Target, an HTH domain-containing protein from Eubacteriales (possibly a single domain of it): MTICRWFWMWQTADELLAGVEHTETKAEQAEKLILDLLADGKQMLSADIDKAAAQRGISARTVRTAKQSLGNKLISERSGTQWLLSLKTE

Starting nanobody, numbered sequentially rather than by an antibody scheme: QVQLQESGGGLVQAGGSLRLSCAASGNTDGILLDGWYRQAPGKEREFVAAIQSNGKIDYADSVKGRFTISRDNAKNTVYLQMNSLKPEDTAVYYCASDFNEYWGQGTQVTVSS

This is the structural model for those sequences.
Amino acid sequence: MTICRWFWMWQTADELLAGVEHTETKAEQAEKLILDLLADGKQMLSADIDKAAAQRGISARTVRTAKQSLGNKLISERSGTQWLLSLKTE
Amino acid sequence: QVQLQESGGGLVQAGGSLRLSCAASGNTDGILLDGWYRQAPGKEREFVAAIQSNGKIDYADSVKGRFTISRDNAKNTVYLQMNSLKPEDTAVYYCASDFNEYWGQGTQVTVSS
């Protein structure tokens, strides 16, 4: 069936594109950015991380997801009405 | 976008209680409801209570033992139970989310002597 064969080829092309995108999605880019910004014991305002991400075309929603994905690795400390983020030392 | 809406404010006598609610709406996937702040006339906004991402709860010294913060993740809502209210607790109370990226418009709490 010609339609079934073309459908299978379409699915294969989508898998290849997803595989390429899978190596560095926007969420993965955001996680790498946060890890790089906070490397070597650095501490940054959460808002400044958001600004750095926005300059790279990473939306605030994607950054929120990345902060959550980092989970226990991300330490938050309140400073007045601001939040300072850092990475857990291990 | 995320919208935060406070409710439950009002006028109460000293020694009374109020329960504030903050409901999140809009794009709330993965929202982190941080806690509560307040601002009295002529003063800067000050911290009241927060729930950190690891679940640790923090209170301002002036409210410890009187206020209780809680969160209902299923409703995307954070609460502030305020007991033993004092006139100095009079302020506009704000909730915040996502490391204080989003703020509500505030709810007035007035405690009369």
């Amino acid at each position: 069936m010609t339609i079934c064969r073309w459908f299978w080829m379409w699915q294969t092309a989508d898998e290849l594109l997803a595989g390429v995108e899978h190596t560095e999605t926007k969420a993965e880019q955001a996680e790498k950015l946060i890890l790089d910004l906070l490397a070597d014991g650095k501490q940054m305002l959460s808002a400044d991380i958001d600004k750095a991400a926005a300059q790279r075309g990473i939306s605030a929603r994607t950054v929120r997801t990345a902060k959550q994905s980092l989970g226990n690795k991300l330490i938050s400390e309140r400073s007045g009405t601001q939040w300072l983020l850092s990475l857990k030392t291990e | 976008q995320v919208q935060l809406q406070e409710s439950g404010g009002g006028l109460v006598q000293a020694g009374g209680s109020l329960r504030l609610s903050c409901a999140a709406s809009g794009n709330t996937d993965g929202i982190l409801l941080d806690g509560w702040y307040r601002q009295a006339p002529g003063k800067e906004r000050e911290f009241v209570a927060a729930i950190q991402s690891n679940g640790k709860i923090d209170y301002a010294d002036s409210v410890k033992g009187r206020f209780t913060i809680s969160r209902d993740n299923a409703k995307n809502t954070v609460y502030l139970q305020m007991n033993s209210l004092k006139p100095e607790d009079t302020a506009v109370y704000y909730c915040a989310s996502d490391f204080n990226e989003y703020w509500g418009q505030g709810t007035q709490v007035t405690v009369s002597s």

All structures were modelled, so every effect on binding is a prediction, not a measurement.

## Candidate 1

G30P+F99S+E101G scored below the starting design, which remained the reference. No reliable pose emerged. In the binder's CDR3, F99 had rested against target S46, K67, S76, W83 and L85, a patch that serine is probably too small to cover. Proline may also have disturbed the CDR1 backbone hydrogen bond from G30 to target Q68, while glycine removed an acid near target D50.

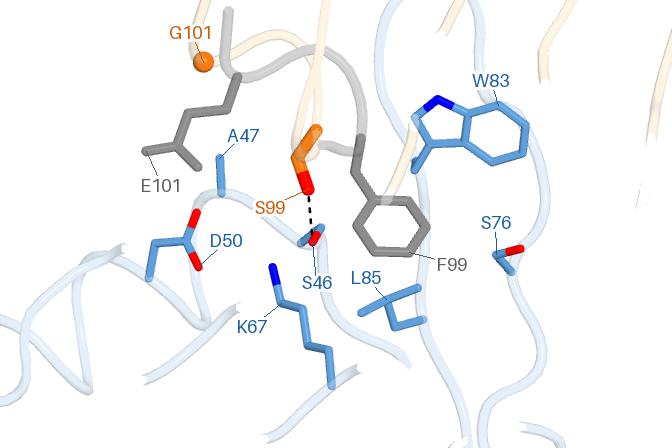
F99S and E101G with target D50, K67 and W83; in all close-ups, old side chains are gray, new ones orange and target residues blue. In every panel, a dashed line is a polar contact in that particular model; only those that persist from model to model count as bonds in the text.

## Candidate 2

T28I+L33A was strongly favored by the calculation and became the reference. Neither CDR1 position had made steady contact before. Now I28 grazed target R64 and A33 lay against target W83. The binder's L32 also gained contact with target K67 and Q68, although G30 lost its hydrogen bond. A smaller residue at 33 may have let the loop settle closer, but neither change was tested alone.

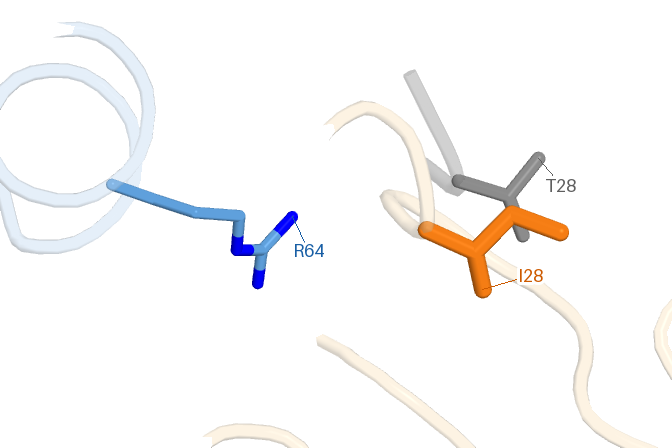
T28I beside target R64.

## Candidate 3

I31L+L32P scored below the reference. Leucine at 31 kept the contact with target R64, but proline at 32 no longer reached target K67 and Q68. R64 also lost its hydrogen bond with binder D29 and its salt bridge with binder D98. Proline's short, rigid ring may have reshaped CDR1 along this helix.

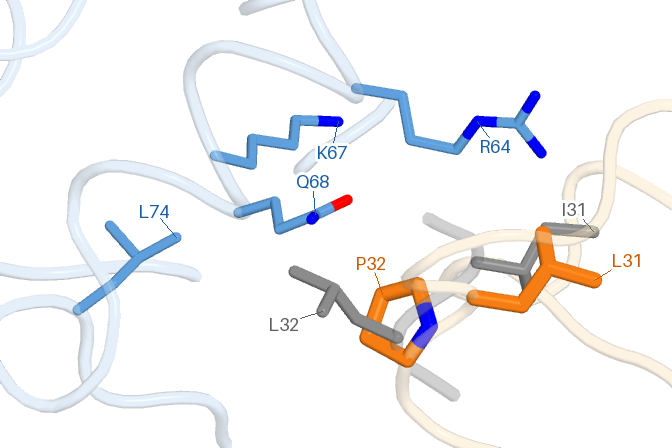
L32P and I31L with target R64, K67 and Q68.

## Candidate 4

The calculation favored I31T+D98E+Y102F, making it the new reference. Binder residue 31 traded contact with target R64 for a light touch on Q68. In CDR3, E98 stayed against R64 without the salt bridge of D98, and F102 met that arginine more fully than tyrosine had. Binder E101 now paired with R64, and D29 exchanged its hydrogen bond there for a salt bridge to target R61. Framework W103 reached target T81. The gain plausibly came from this wider rearrangement.

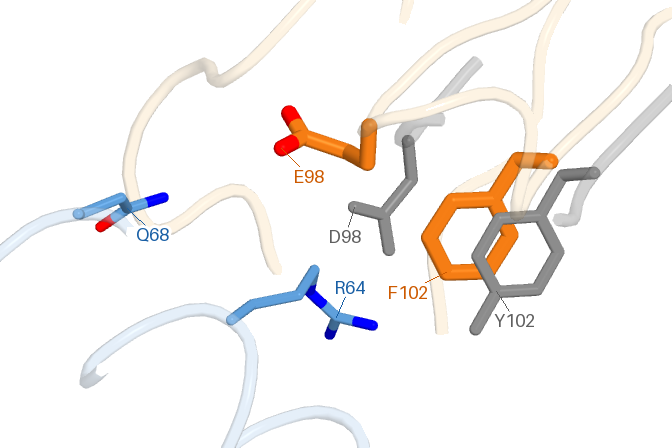
D98E and Y102F with target R64 and Q68.

## Candidate 5

T31K+F102L fell far below the reference and could not be placed reliably. Lysine added positive charge at a binder position bordering target Q68, on an already basic helix. Leucine removed the flat ring that had lain against target R64. Either could have contributed.

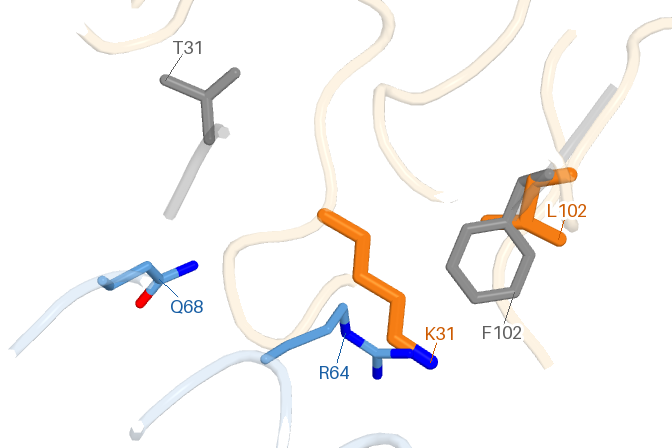
T31K and F102L, overlaid on the earlier design's pose, with target R64 and Q68.

## Candidate 6

D29H+N100R was strongly disfavored, and its pose was uncertain. Histidine removed the acid paired with target R61. The binder's N100 had hydrogen-bonded to the target's T81 backbone and to W83, also resting against that ring. A long, charged arginine seems unlikely to reproduce the geometry of this compact amide.

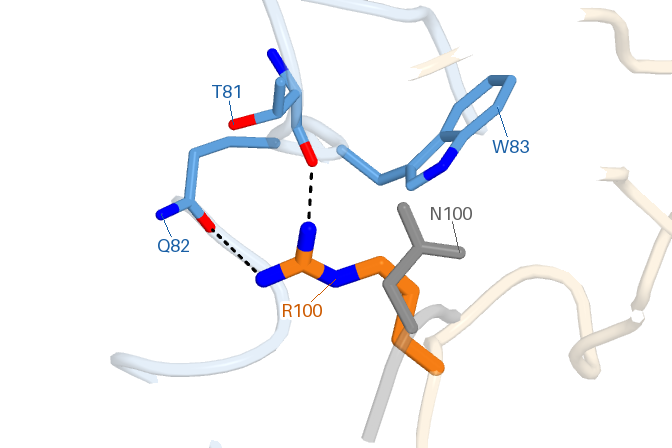
N100R with target T81, Q82 and W83.

## Candidate 7

G30S+N54S+D58S scored far below the reference. The serines at 30 and 54 gave up faint contacts with target Q68 and N72. In CDR2, S58 only brushed target R78, where aspartate had formed a salt bridge, making the lost charge a plausible cause. Binder D29 also lost target R61, and L32 drew away from target R64 and K67.

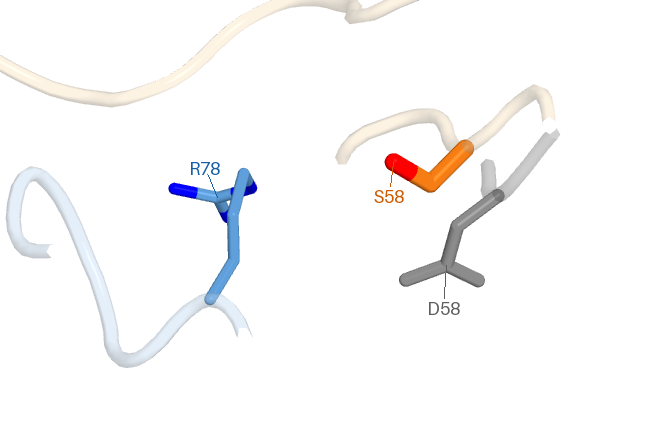
D58S beside target R78.

## Candidate 8

The calculation strongly disfavored Q52Y+F99W+E101F and gave no dependable pose. Binder Q52 and F99 had both adjoined target W83, so larger rings may have crowded that surface. Phenylalanine at 101 removed the like-charge encounter with target D50, but also the salt bridge to target R64.

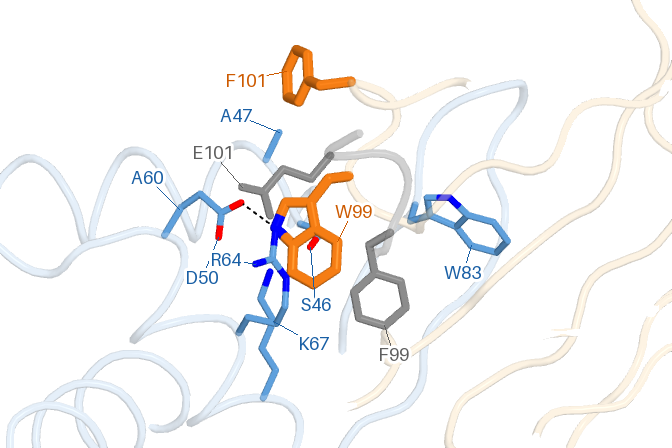
F99W and E101F with target D50, R64, K67 and W83.

## Candidate 9

D29S+F99V also scored far below the reference, with its placement unresolved. Serine could not supply the charge that had paired with target R61. Valine, though hydrophobic, is short and branched, and probably could not span the target patch around W83 and L85 as phenylalanine had.

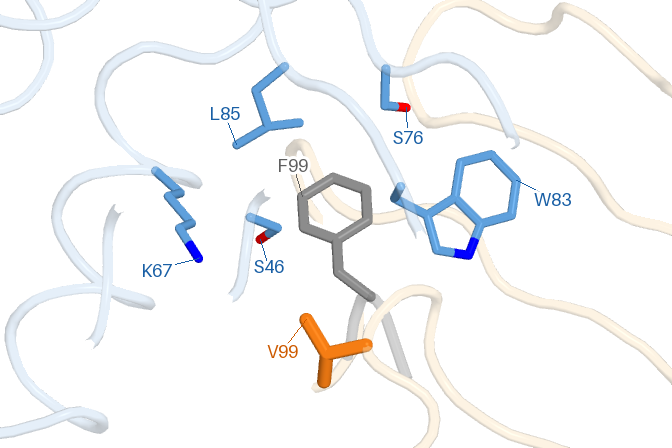
F99V with target S46, K67, S76, W83 and L85.

## Candidate 10

D58G+F99Y+N100R was strongly disfavored and yielded no trustworthy complex. Tyrosine preserved the ring at binder position 99, but the other changes removed the acid facing target R78 and the amide bonded to target T81 and W83. Those losses could have masked any effect of the tyrosine.

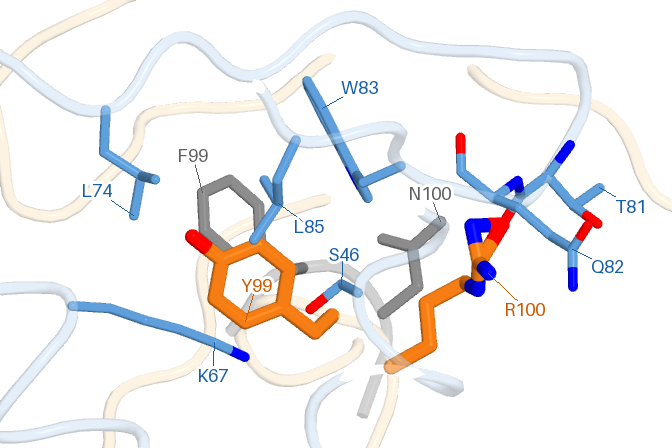
F99Y and N100R with target K67, T81, W83 and L85.

## Candidate 11

L32E+F99L+N100S landed far below the reference, again without a settled pose. Binder L32 had lain along target R64, K67 and Q68. Glutamate offered a complementary charge, but perhaps too little nonpolar surface for the stems of those side chains. The two CDR3 changes meanwhile shrank neighboring residues that had both contacted target W83.

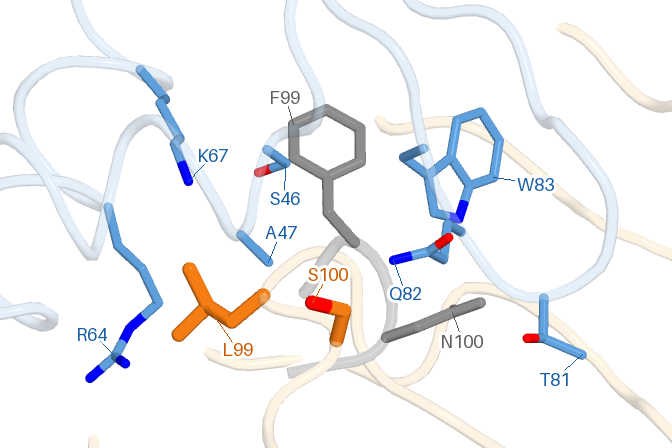
F99L and N100S, overlaid on the earlier design's pose, with target K67, T81 and W83.

## Candidate 12

I28T+E101L was heavily disfavored, and no binding mode was clear. Binder I28 had no steady target contact in the reference, so any cost of restoring threonine was probably indirect. Leucine, like phenylalanine earlier, removed E101's salt bridge to target R64, which may have mattered more than relieving repulsion from target D50.

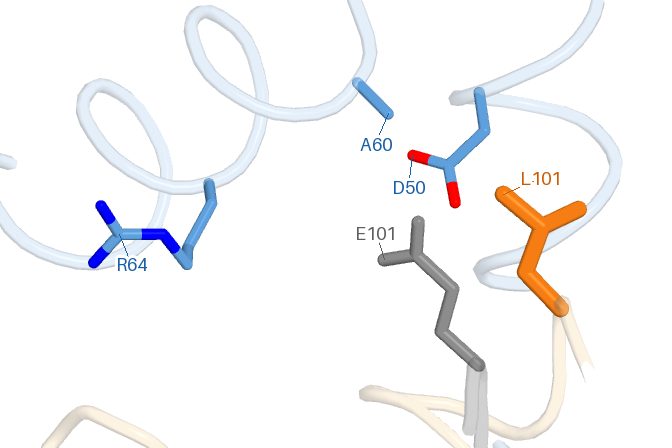
E101L with target D50, A60 and R64.

## Candidate 13

A50L+N100W scored far below the reference and lacked a credible pose. Binder A50, in CDR2, and N100 had both sat against target W83, where there may be little room for added bulk. Tryptophan also replaced the amide that had hydrogen-bonded to W83 and the target's T81 backbone.

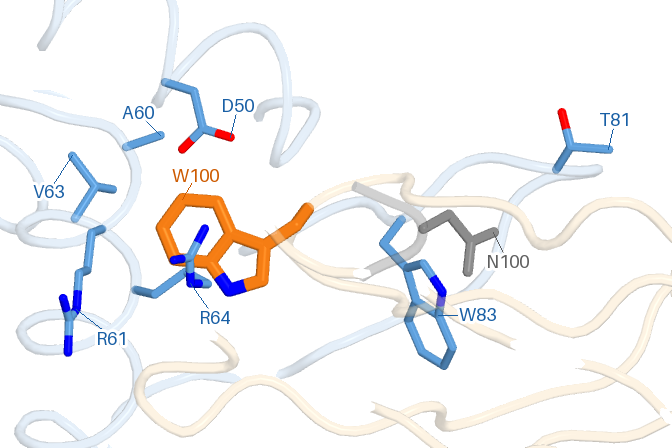
N100W, overlaid on the earlier design's pose, with target R64, T81 and W83.

## Candidate 14

G30S+I57T+F99Y scored above the reference and replaced it. Binder Y99 kept the phenylalanine's contacts and added a hydrogen bond to target S76, as its hydroxyl allows. S30 settled against target R64 and Q68, where glycine had only skimmed Q68. Position 57 made no steady contact before or after. Both G30S and F99Y had appeared in disfavored candidates, suggesting that the accompanying changes mattered.

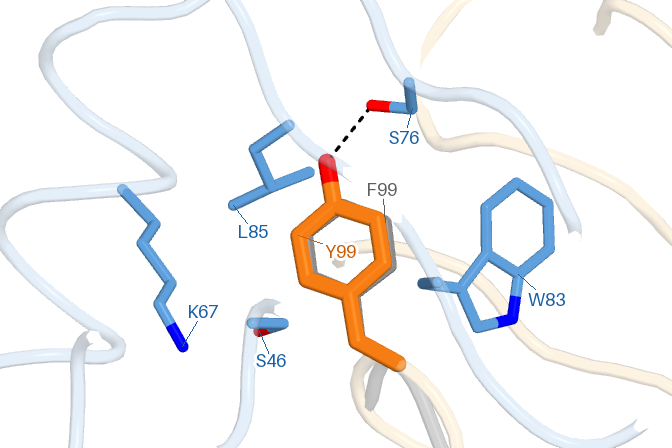
F99Y with target S46, K67, S76, W83 and L85.

## Candidate 15

N27D+A33V+Y99L scored about level with the reference, which was kept. Binder D27 added a salt bridge to target R61 as D29 lost its own, and backbone hydrogen bonds formed from D27 to target R64 and from S30 to target Q68. V33 stayed against target W83. L99 retained target S46, W83 and L85 but not K67 or S76. Binder L32 left R64 and Q52 left W83. Gains and losses appeared to cancel.

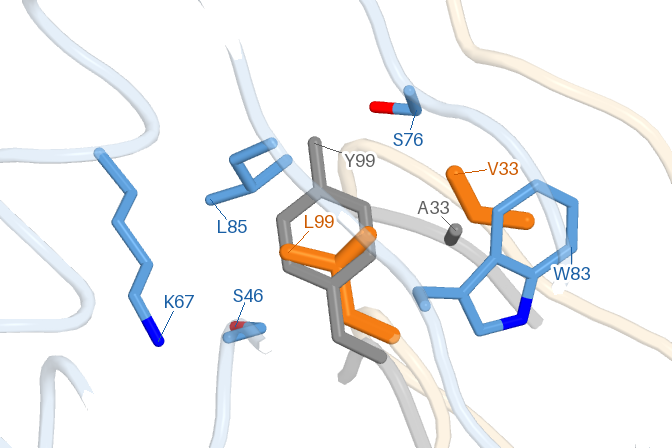
Y99L and A33V with target S46, K67, S76, W83 and L85.

## Candidate 16

The calculation strongly disfavored S30G+E98Q+F102W. All three binder positions had rested against target R64. Afterwards, G30 made a backbone hydrogen bond to target Q68, Q98 only grazed Q68, and W102 hardly reached R64. Binder N27 also lost target R61. Uncovering R64 and removing a nearby negative charge may explain the drop.

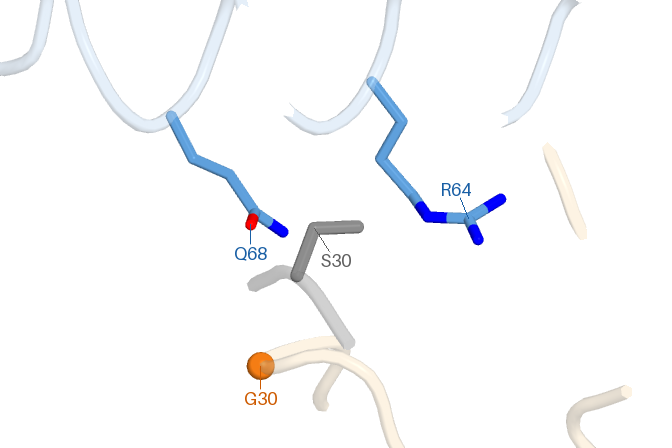
S30G with target R64 and Q68.

## Candidate 17

N27Y+L32Y+A33W scored far below the reference. Binder Y27 left target R61 for a hydrogen bond to Q68, and Y32 kept target R64 but lost K67 and Q68. W33 remained against target W83 and hydrogen-bonded to S76. However, binder D29 lost its salt bridge, A50 left W83, and Q52 lost its bond to the target's S76 backbone. The large rings in CDR1 probably displaced their neighbors.

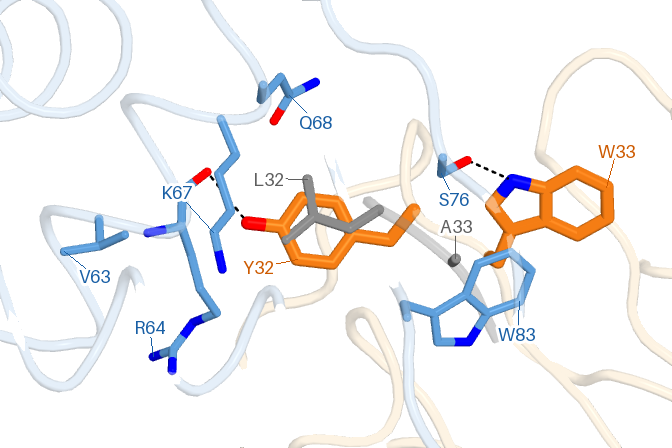
L32Y and A33W with target R64, K67, Q68, S76 and W83.

## What the predictions favor

Candidate 14 was the best design overall. It carried T28I+G30S+I31T+L33A+I57T+D98E+F99Y+Y102F and scored far above the start, with a confidently modelled interface.

Final sequence: QVQLQESGGGLVQAGGSLRLSCAASGNIDSTLADGWYRQAPGKEREFVAAIQSNGKTDYADSVKGRFTISRDNAKNTVYLQMNSLKPEDTAVYYCASEYNEFWGQGTQVTVSS

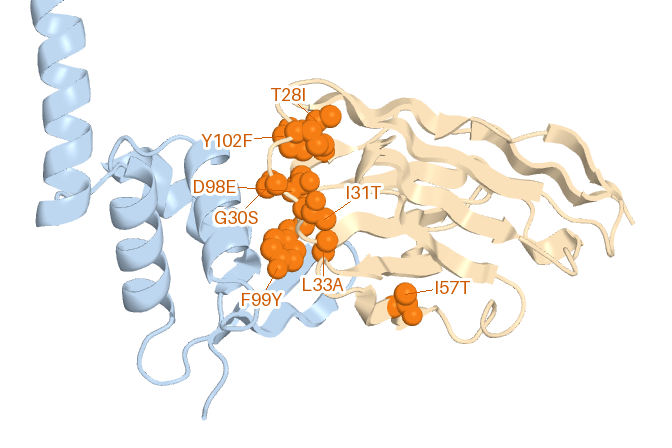
The final complex, with the target pale blue, the binder pale orange and side chains that differ from the start as orange spheres.

Because changes always came in groups, the preferences at single positions are inferences. Around target W83, the predictions favored tyrosine or phenylalanine at binder position 99, with tyrosine also bonding to target S76; leucine was tolerated in one combination. They favored a hydrogen-bonding asparagine at 100 and small residues at 33 and 50, alongside Q52. Framework Y37 and W103 bordered target T81, and F47 met target R78.

The target's arginines called for acids on the binder: D29, or perhaps D27, for R61; E101 for R64; and D58 for R78. Close contact along the target's R64, K67 and Q68 helix also appeared important, supplied by binder S30, T31, L32, E98 and F102.

The calculation disfavored combinations that removed those acids, put proline in CDR1, introduced positive charge at 31 or 100, shrank residue 99 to serine or valine, or crowded target W83 with bulkier side chains.